# Shaping a minibinder against F-box protein 11

This site on human F-box protein 11 poses a mixed chemical problem. Much of it consists of loops, where aromatic rings lie among hydroxyl groups, backbone amides and charged side chains. A binder has to cover the rings while compensating any polar group that it takes out of water.

Target sequence: GSDAIEKAVSRGQCLYKISSYTSYPMHDFYRCHTCNTTDRNAICVNCIKKCHQGHDVEFIRHDRFFCDCGAGTLSNPCTLAGE

Starting minibinder, 94 residues: NPPRIPKSIIRMIKKLPKEVREIMYELLEKLGVKEAEDGSDEVVVPNVSDDPIEFIKKNIDKVAKIADELGDEDALHMFLFLKQLLVDLKKARQ

In silico complex, binder last:
Amino acid sequence: GSDAIEKAVSRGQCLYKISSYTSYPMHDFYRCHTCNTTDRNAICVNCIKKCHQGHDVEFIRHDRFFCDCGAGTLSNPCTLAGE
Amino acid sequence: NPPRIPKSIIRMIKKLPKEVREIMYELLEKLGVKEAEDGSDEVVVPNVSDDPIEFIKKNIDKVAKIADELGDEDALHMFLFLKQLLVDLKKARQ
């Protein structure tokens, strides 16, 4: 639920690991135009702050997603993987 | 490691809009996924070859468009499932 999201955000964690095939929680997602492996990339707040600093980034909306940065689908590795 | 698909995802397919439902059933056939009558909550994907991967790539934008146009929460869930399954299939193929 939203409590798990709030805790993961406050702890600086990538939100990929709170996602599963049966559950995609609603939270804010961003897009990185610099890391251009797909034009539909969706990145959580902590990955945008930590892994995409200085990149061309855009807030998209509050919706259900899983984090592409944490999933390992972008051109650069996730610096929060395993945290 | 091959992806493990929850049986609840398979059971959701029947509730989907027709076009999404047809895509999902064809995907399950290509994956070789068959509902087992064994007490397990998941089905291990037997076929992690290029064919289901290319099928997902070909169809995923259509699923996203249908979910957006209809505002259908189950179709949106399937879009996210397909996107994540694509990641997992590519990892398992390697």

All structures and binding outcomes here are computed predictions, and none is measured. Each candidate is made from the baseline, meaning the best design so far, and compared with it.

## The binder's fourth helix

Binder His77, in the fourth helix, hydrogen-bonds to the backbone of target Tyr21 and rests against target Thr22 and Tyr24. Is His77Asp likely to make the binder stickier?

No, predicted binding is about the same. Asp77 gives up those contacts for a salt bridge with target Arg64, while binder Asp68 pairs with target Arg40 and binder Gln84 loses target Tyr24. The gains and losses appear to cancel.

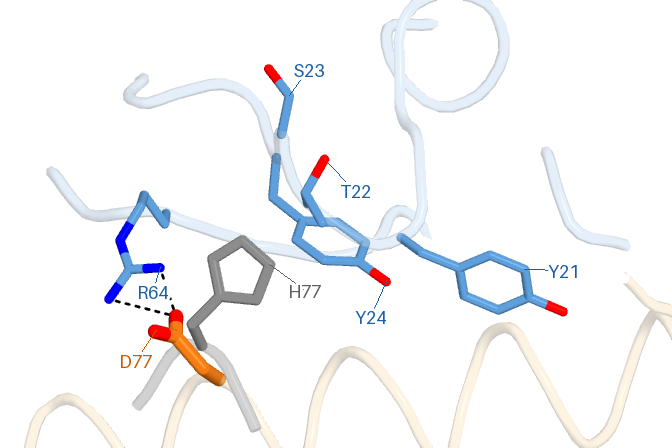
His77Asp with target Tyr21, Thr22, Tyr24 and Arg64, showing the old side chain in gray, the new in orange and the target's residues in blue. These views use one predicted model apiece and draw its polar contacts as dashes; some don't hold up in repeat predictions, and the text doesn't count them.

Farther along the helix, binder Lys83 forms a salt bridge with target Asp68, lies against target Phe66 and hydrogen-bonds to the backbone of target Arg40. Is Lys83Ile a gain-of-affinity mutation?

No, predicted affinity falls sharply. The candidate cannot be placed reliably on the target, so its contacts are unknown. Lysine offers a long hydrocarbon stem with a charged tip, and short, branched isoleucine probably cannot replace that combination.

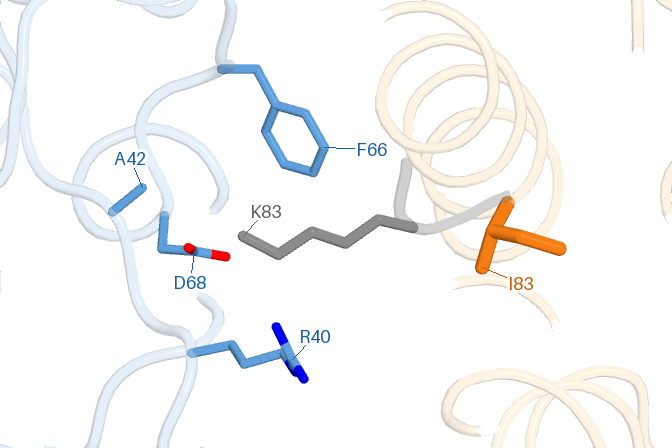
Lys83Ile overlaid on the baseline's pose, with target Arg40, Ala42, Phe66 and Asp68.

Binder Leu85 only grazes target Tyr21. Is the interaction likely to be reinforced by Leu85Glu?

No, it is predicted to be badly undermined. Glu85 remains just as peripheral, and the scattered contact changes elsewhere do not explain so large a loss. Leucine may support the binder's own fold in a way that a charged residue cannot.

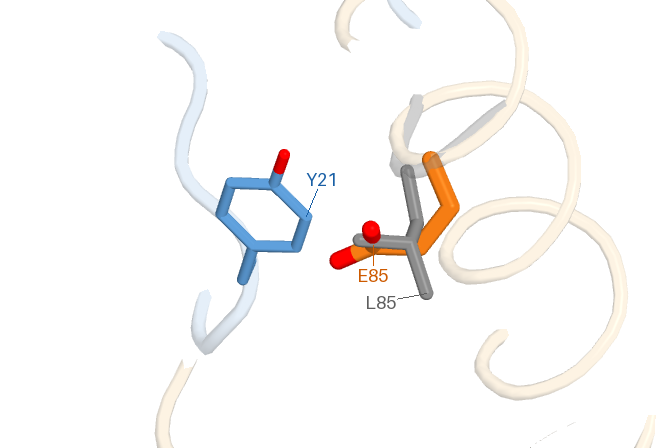
Leu85Glu beside target Tyr21.

Binder Gln84 nestles among target Tyr21, Tyr24 and Phe66, hydrogen-bonding to target Tyr16 and Tyr24. Would Gln84Asp be a favorable change for binding?

No, the prediction is unfavorable. Asp84 keeps the hydrogen bonds but loses Phe66, and binder Val87 and Lys91 let go of target Thr73 and Ala71. A shorter, charged side chain probably fills this aromatic hollow poorly and costs more to remove from water.

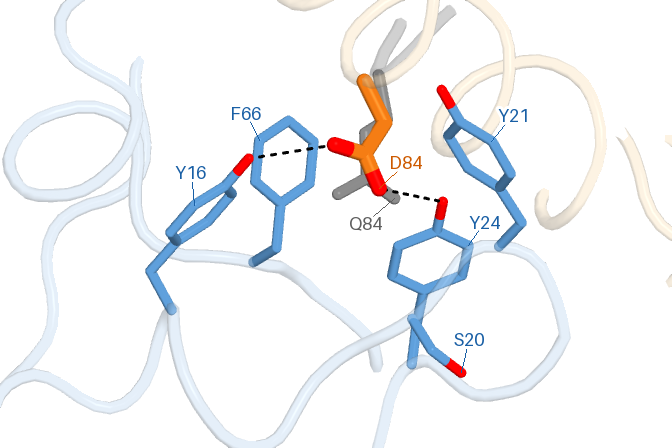
Gln84Asp among target Tyr16, Ser20, Tyr21, Tyr24 and Phe66.

Binder His77 still lies along target Tyr21, Thr22 and Tyr24. Is His77Glu likely to make the binder stickier?

No, binding is likely unchanged. Like aspartate, Glu77 turns to target Arg64 for a salt bridge, and binder Gln84 again parts from target Tyr24. The longer acid seems to make the same even trade.

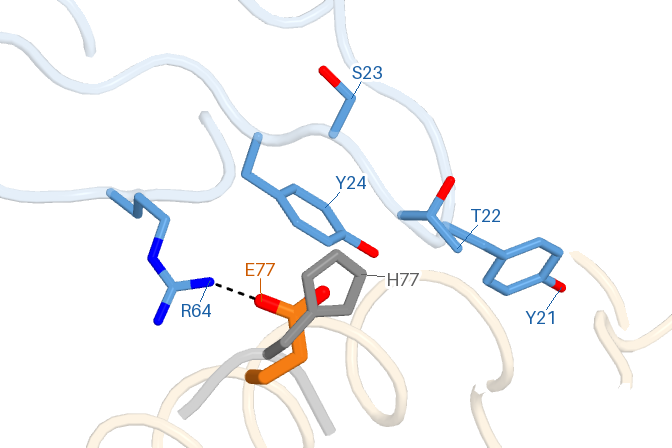
His77Glu with target Tyr21, Thr22, Tyr24 and Arg64.

## Around the target's Tyr21 loop

Binder Phe81, in the fourth helix, presses against target Tyr21. Is Phe81Met expected to raise affinity?

No, computed affinity drops. Met81 still meets Tyr21, but binder Gln84 loses its hydrogen bond to target Tyr16, and binder Val87 leaves target Thr73. A flexible chain may seat the helix less firmly than the flat, nonpolar ring does.

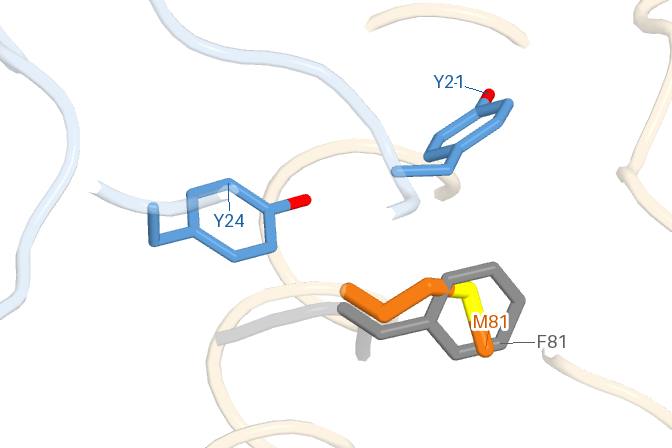
Phe81Met near target Tyr21 and Tyr24.

Binder Leu85 makes only glancing contact with target Tyr21. Is Leu85Asn likely to reinforce the interaction?

No, it likely weakens it. Asn85 hardly reaches Tyr21 either, and the other contacts hold, so they offer no explanation. Since a neutral polar residue also suffers here, charge cannot be the whole problem; leucine's hydrophobicity or its preference for helices may matter.

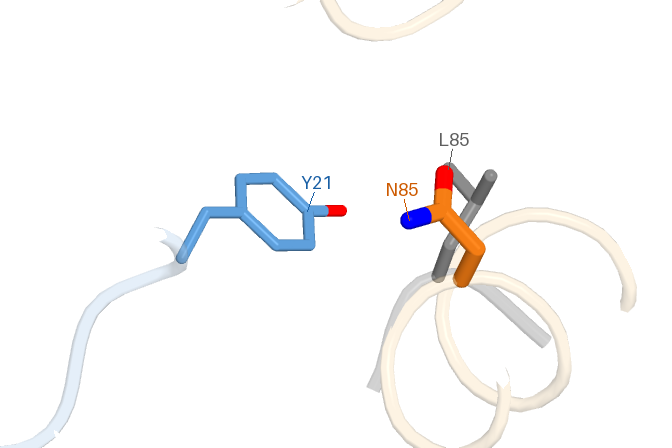
Leu85Asn next to target Tyr21.

While binder Leu85 skims target Tyr21, binder Lys91, near the end of the same helix, hydrogen-bonds to the backbone of target Ala71. Are Leu85Phe and Lys91Asn together favorable for binding?

No, the pair is predicted to be unfavorable. Phe85 settles against Tyr21, but Asn91 finds no lasting partner and binder Ile9 loses target Thr22. Either mutation could be responsible, and an added aromatic contact evidently guarantees nothing.

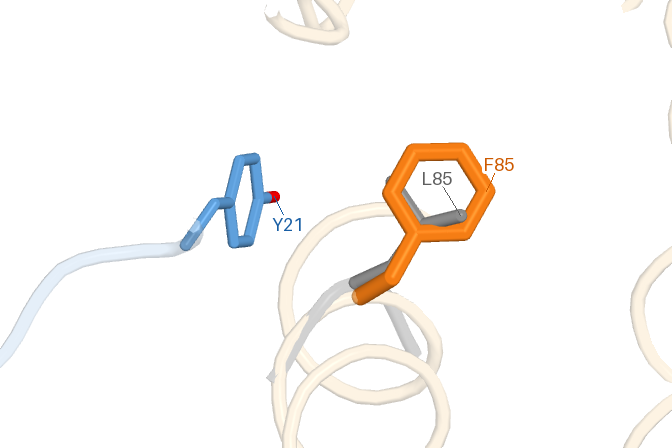
Leu85Phe alongside target Tyr21.

Binder His77 holds the backbone of target Tyr21 and touches target Thr22 and Tyr24. Is His77Asn likely to give a stickier binder?

No, modelled binding stays about level. Asn77 hydrogen-bonds to target Arg64, while binder Asp68 gains salt bridges with target Arg40 and Arg61. Making up for the histidine's contacts apparently does not require a negative charge at position 77.

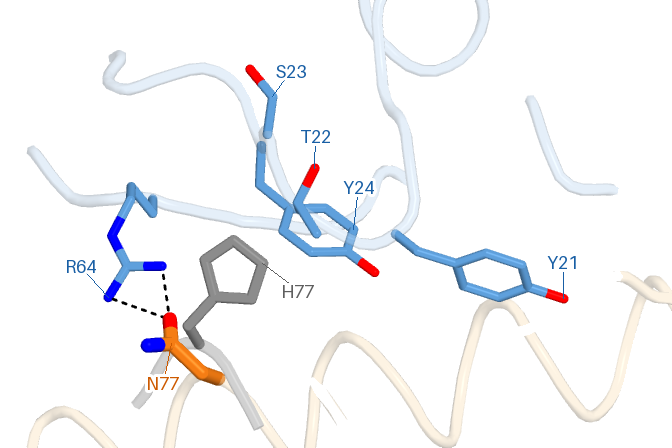
His77Asn with target Tyr21, Thr22, Tyr24 and Arg64.

Binder Asp88, late in the fourth helix, hydrogen-bonds to target Tyr21. Is Asp88Arg a gain-of-affinity mutation?

Yes, predicted affinity improves, and this candidate becomes the baseline. Arg88 itself scarcely meets Tyr21. Elsewhere, binder Asp68 pairs with target Arg40 and a backbone hydrogen bond links binder Phe81 to target Tyr24, while bonds to target Tyr16 and Ala71 disappear. A shift in seating may be responsible, but the contacts give no clear reason.

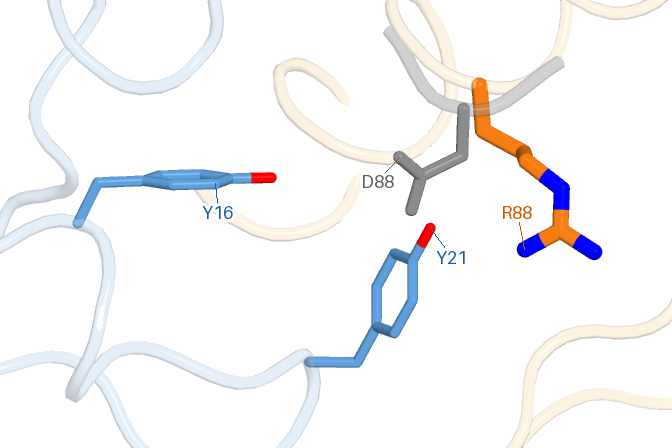
Asp88Arg near target Tyr16 and Tyr21.

## The aromatic hollow and its neighbors

Binder Lys65, in the third helix, brushes target Arg40. Binder Gln84 sits among target Tyr21, Tyr24 and Phe66, hydrogen-bonded to Tyr24. Is the interaction likely to be reinforced by Lys65Glu with Gln84His?

Yes, it is likely reinforced, and both mutations join Arg88 in the baseline. Glu65 has no stable target contact. His84 keeps the glutamine's partners, adds target Ser20 and hydrogen-bonds to target Tyr16. A flat ring with polar nitrogens plausibly suits a tyrosine-lined hollow, although this candidate cannot separate the effects of the two mutations.

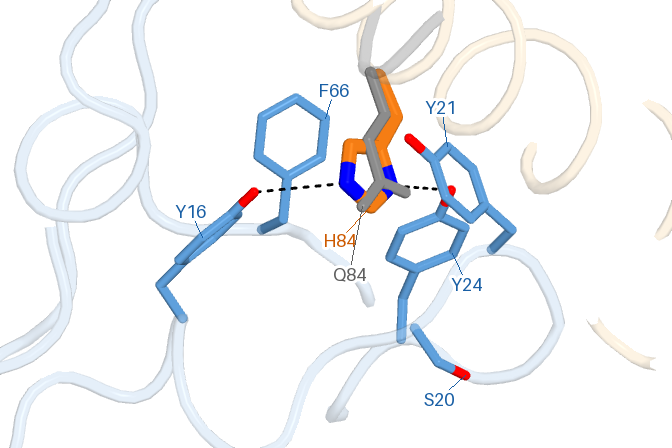
Gln84His among target Tyr16, Ser20, Tyr21, Tyr24 and Phe66.

In this baseline, binder His77 retains its bond to the backbone of target Tyr21 and its contact with target Thr22 and Tyr24. Would His77Gln favor binding?

No, it is computed to be unfavorable. Gln77 bonds to the backbone of Thr22 and touches Tyr24, while binder His84 loses its bond to target Tyr16. Unlike the tolerated replacements, glutamine does not engage target Arg64, which may leave its losses uncompensated. The changed baseline could also contribute.

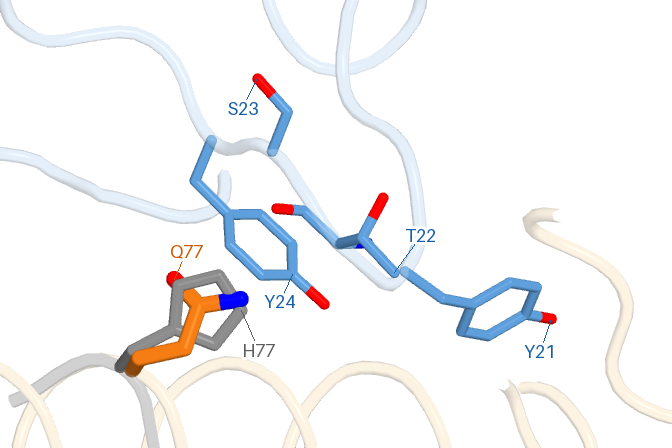
His77Gln with target Tyr21, Thr22, Ser23 and Tyr24.

In the fourth helix, binder Phe79 leans on target Arg40, and binder Phe81 on target Tyr21. Are Phe79Met and Phe81Tyr likely to make the binder stickier?

No, it is likely far less sticky. Met79 loses steady contact with the target, Tyr81 stays against Tyr21, and binder His84 no longer bonds to target Tyr16. The cost could come from removing a ring beside the arginine, from accommodating a new hydroxyl, or from both.

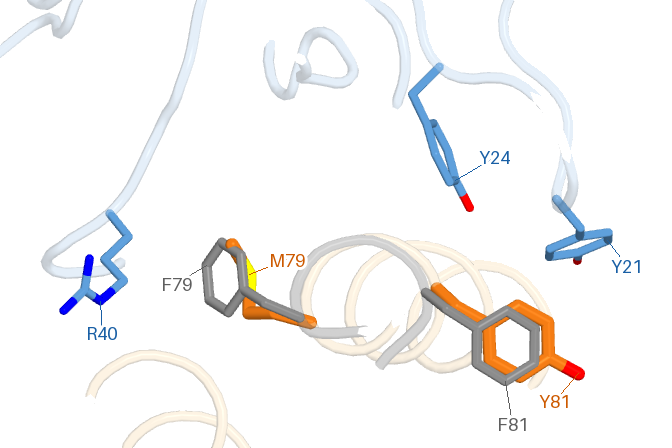
Phe79Met and Phe81Tyr with target Tyr21, Tyr24 and Arg40.

Binder His84 contacts target Ser20, Tyr21, Tyr24 and Phe66 and hydrogen-bonds to target Tyr16 and Tyr24. Is His84Ala expected to bring a gain in affinity?

No, predicted affinity falls steeply. Ala84 touches only Tyr21 and Phe66, and the end of the helix loses target Thr73 and Ala71. A methyl group cannot hydrogen-bond and probably leaves the hollow underfilled, which suggests that the histidine is an anchor.

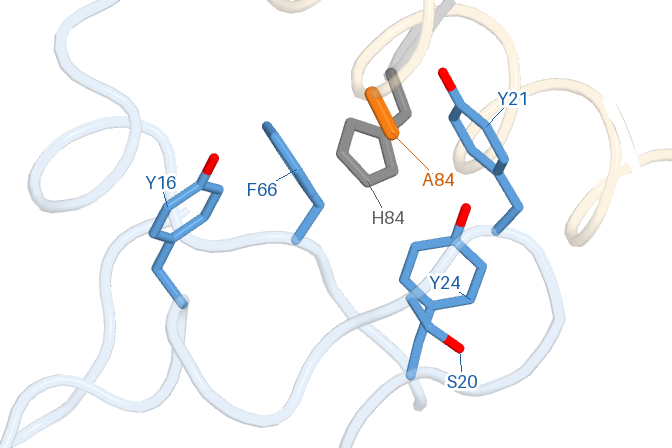
His84Ala among target Tyr16, Ser20, Tyr21, Tyr24 and Phe66.

Binder Arg88 has only marginal contact with target Tyr21. Is Arg88Asp, which restores the starting residue, likely to reinforce the interaction?

Yes, the modelled interaction strengthens, and Asp88 is carried forward with Glu65 and His84. It regains the hydrogen bond to Tyr21. Binder Asp68 pairs with target Arg40 and binder Lys83 bonds to the backbone of target Phe66, though binder His84 loses its bond to target Tyr16. The preference at position 88 thus seems to depend on context, perhaps on residue 84, one helical turn away.

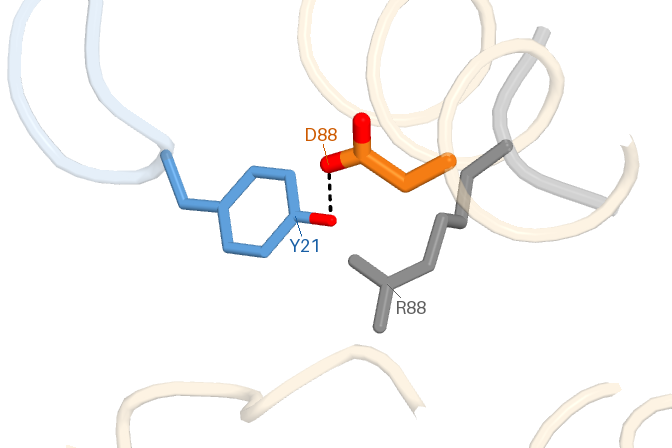
Arg88Asp beside target Tyr21.

## The rim of the interface

Binder Ile9, in the first helix, touches target Thr22, whereas binder Asp74, in the fourth, has no regular target partner. Are Ile9Leu and Asp74Asn favorable for binding?

The pair is predicted to be neutral, so the baseline stands. Leu9 meets target Tyr21 instead, and Asn74 stays unengaged. Both mutations roughly preserve size, which may be why they are tolerated.

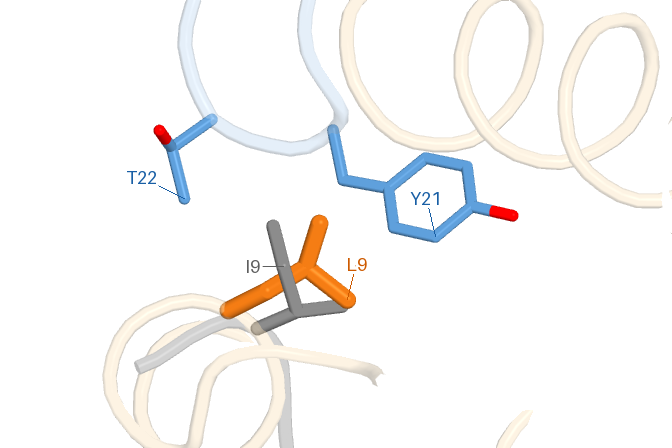
Ile9Leu with target Tyr21 and Thr22.

Binder Phe79 rests against target Arg40. Is Phe79Tyr likely to make the binder stickier?

No, binding is likely much the same. Tyr79 only brushes Arg40, so close packing between these residues appears dispensable, at least while position 79 remains aromatic.

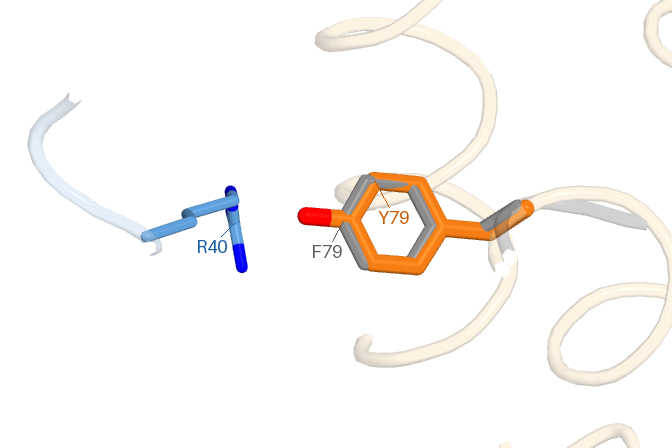
Phe79Tyr beside target Arg40.

Binder Ile5, in the first strand, just reaches target Tyr21. Is Ile5Phe a gain-of-affinity mutation?

No, computed affinity hardly moves. Phe5 and binder Leu85 both close in on Tyr21, while binder His84 loses target Ser19. Other binder residues already cover this tyrosine, so further packing may add little.

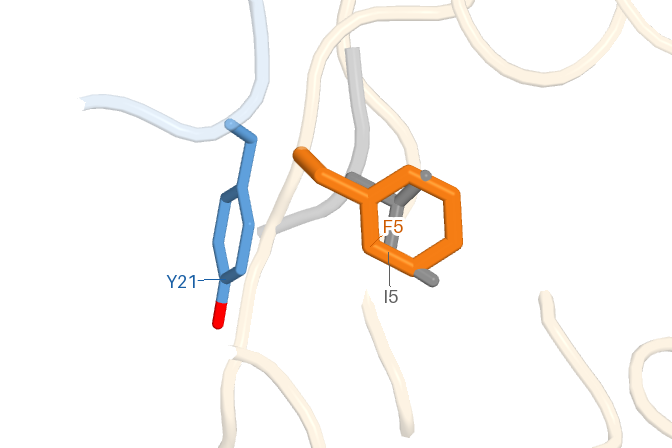
Ile5Phe next to target Tyr21.

Binder Ile5 lightly touches target Tyr21, and binder Lys91 now only skims target Tyr16. Is the interaction likely to be reinforced by Ile5Trp with Lys91Ser?

No, it is likely left about as it is. Trp5 lies against Tyr21, but binder Pro6 loses that contact, and Ser91 has no steady target partner. The large ring may simply exchange one contact for another, though opposing effects of the two mutations cannot be excluded.

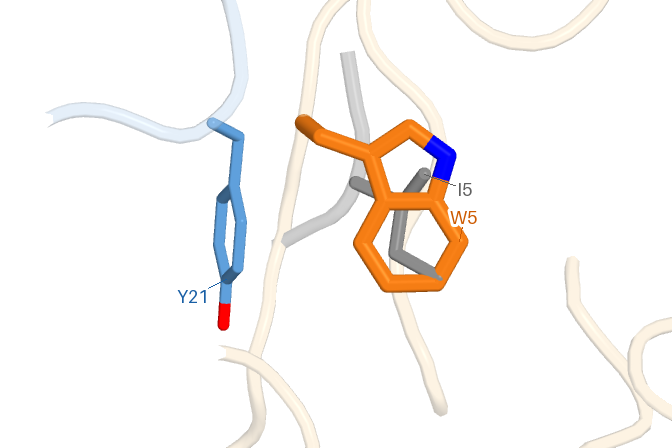
Ile5Trp alongside target Tyr21.

## The interface as a whole

The best design overall is: NPPRIPKSIIRMIKKLPKEVREIMYELLEKLGVKEAEDGSDEVVVPNVSDDPIEFIKKNIDKVAEIADELGDEDALHMFLFLKHLLVDLKKARQ

It differs from the start only by Lys65Glu and Gln84His, yet it is predicted to bind far better, with a confidently modelled interface.

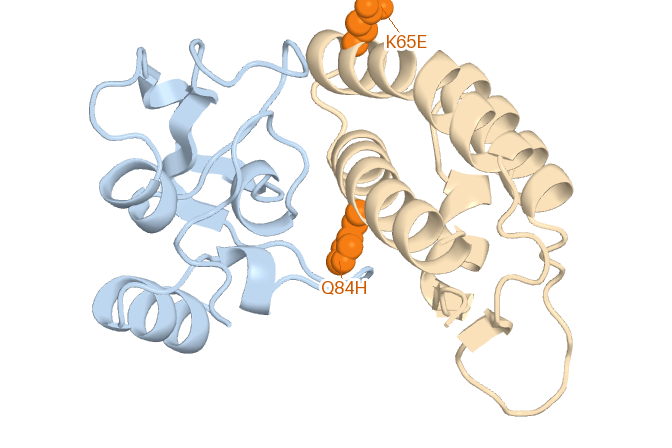
The final complex, with the target in pale blue, the binder in pale orange and the side chains changed by Lys65Glu and Gln84His as orange spheres.

The predictions favor a binder whose fourth helix carries the interface. Position 84 does best with histidine, which can both fill and hydrogen-bond within the hollow of target Tyr21, Tyr24 and Phe66. Position 83 calls for lysine's reach and positive charge toward target Asp68, and position 81 for phenylalanine against target Tyr21. Position 77 suits histidine on the target loop, although residues that engage target Arg64 do about as well in the starting design. With Glu65 and His84 present, aspartate is preferred to arginine at 88.

The changes to avoid are a tiny or acidic residue at 84, a short hydrophobic one at 83, methionine at 81, glutamine at 77, polar replacements for Leu85, and the pairs Phe79Met with Phe81Tyr and Leu85Phe with Lys91Asn. The rim is more forgiving, but extra aromatic bulk at position 5 brings no predicted gain.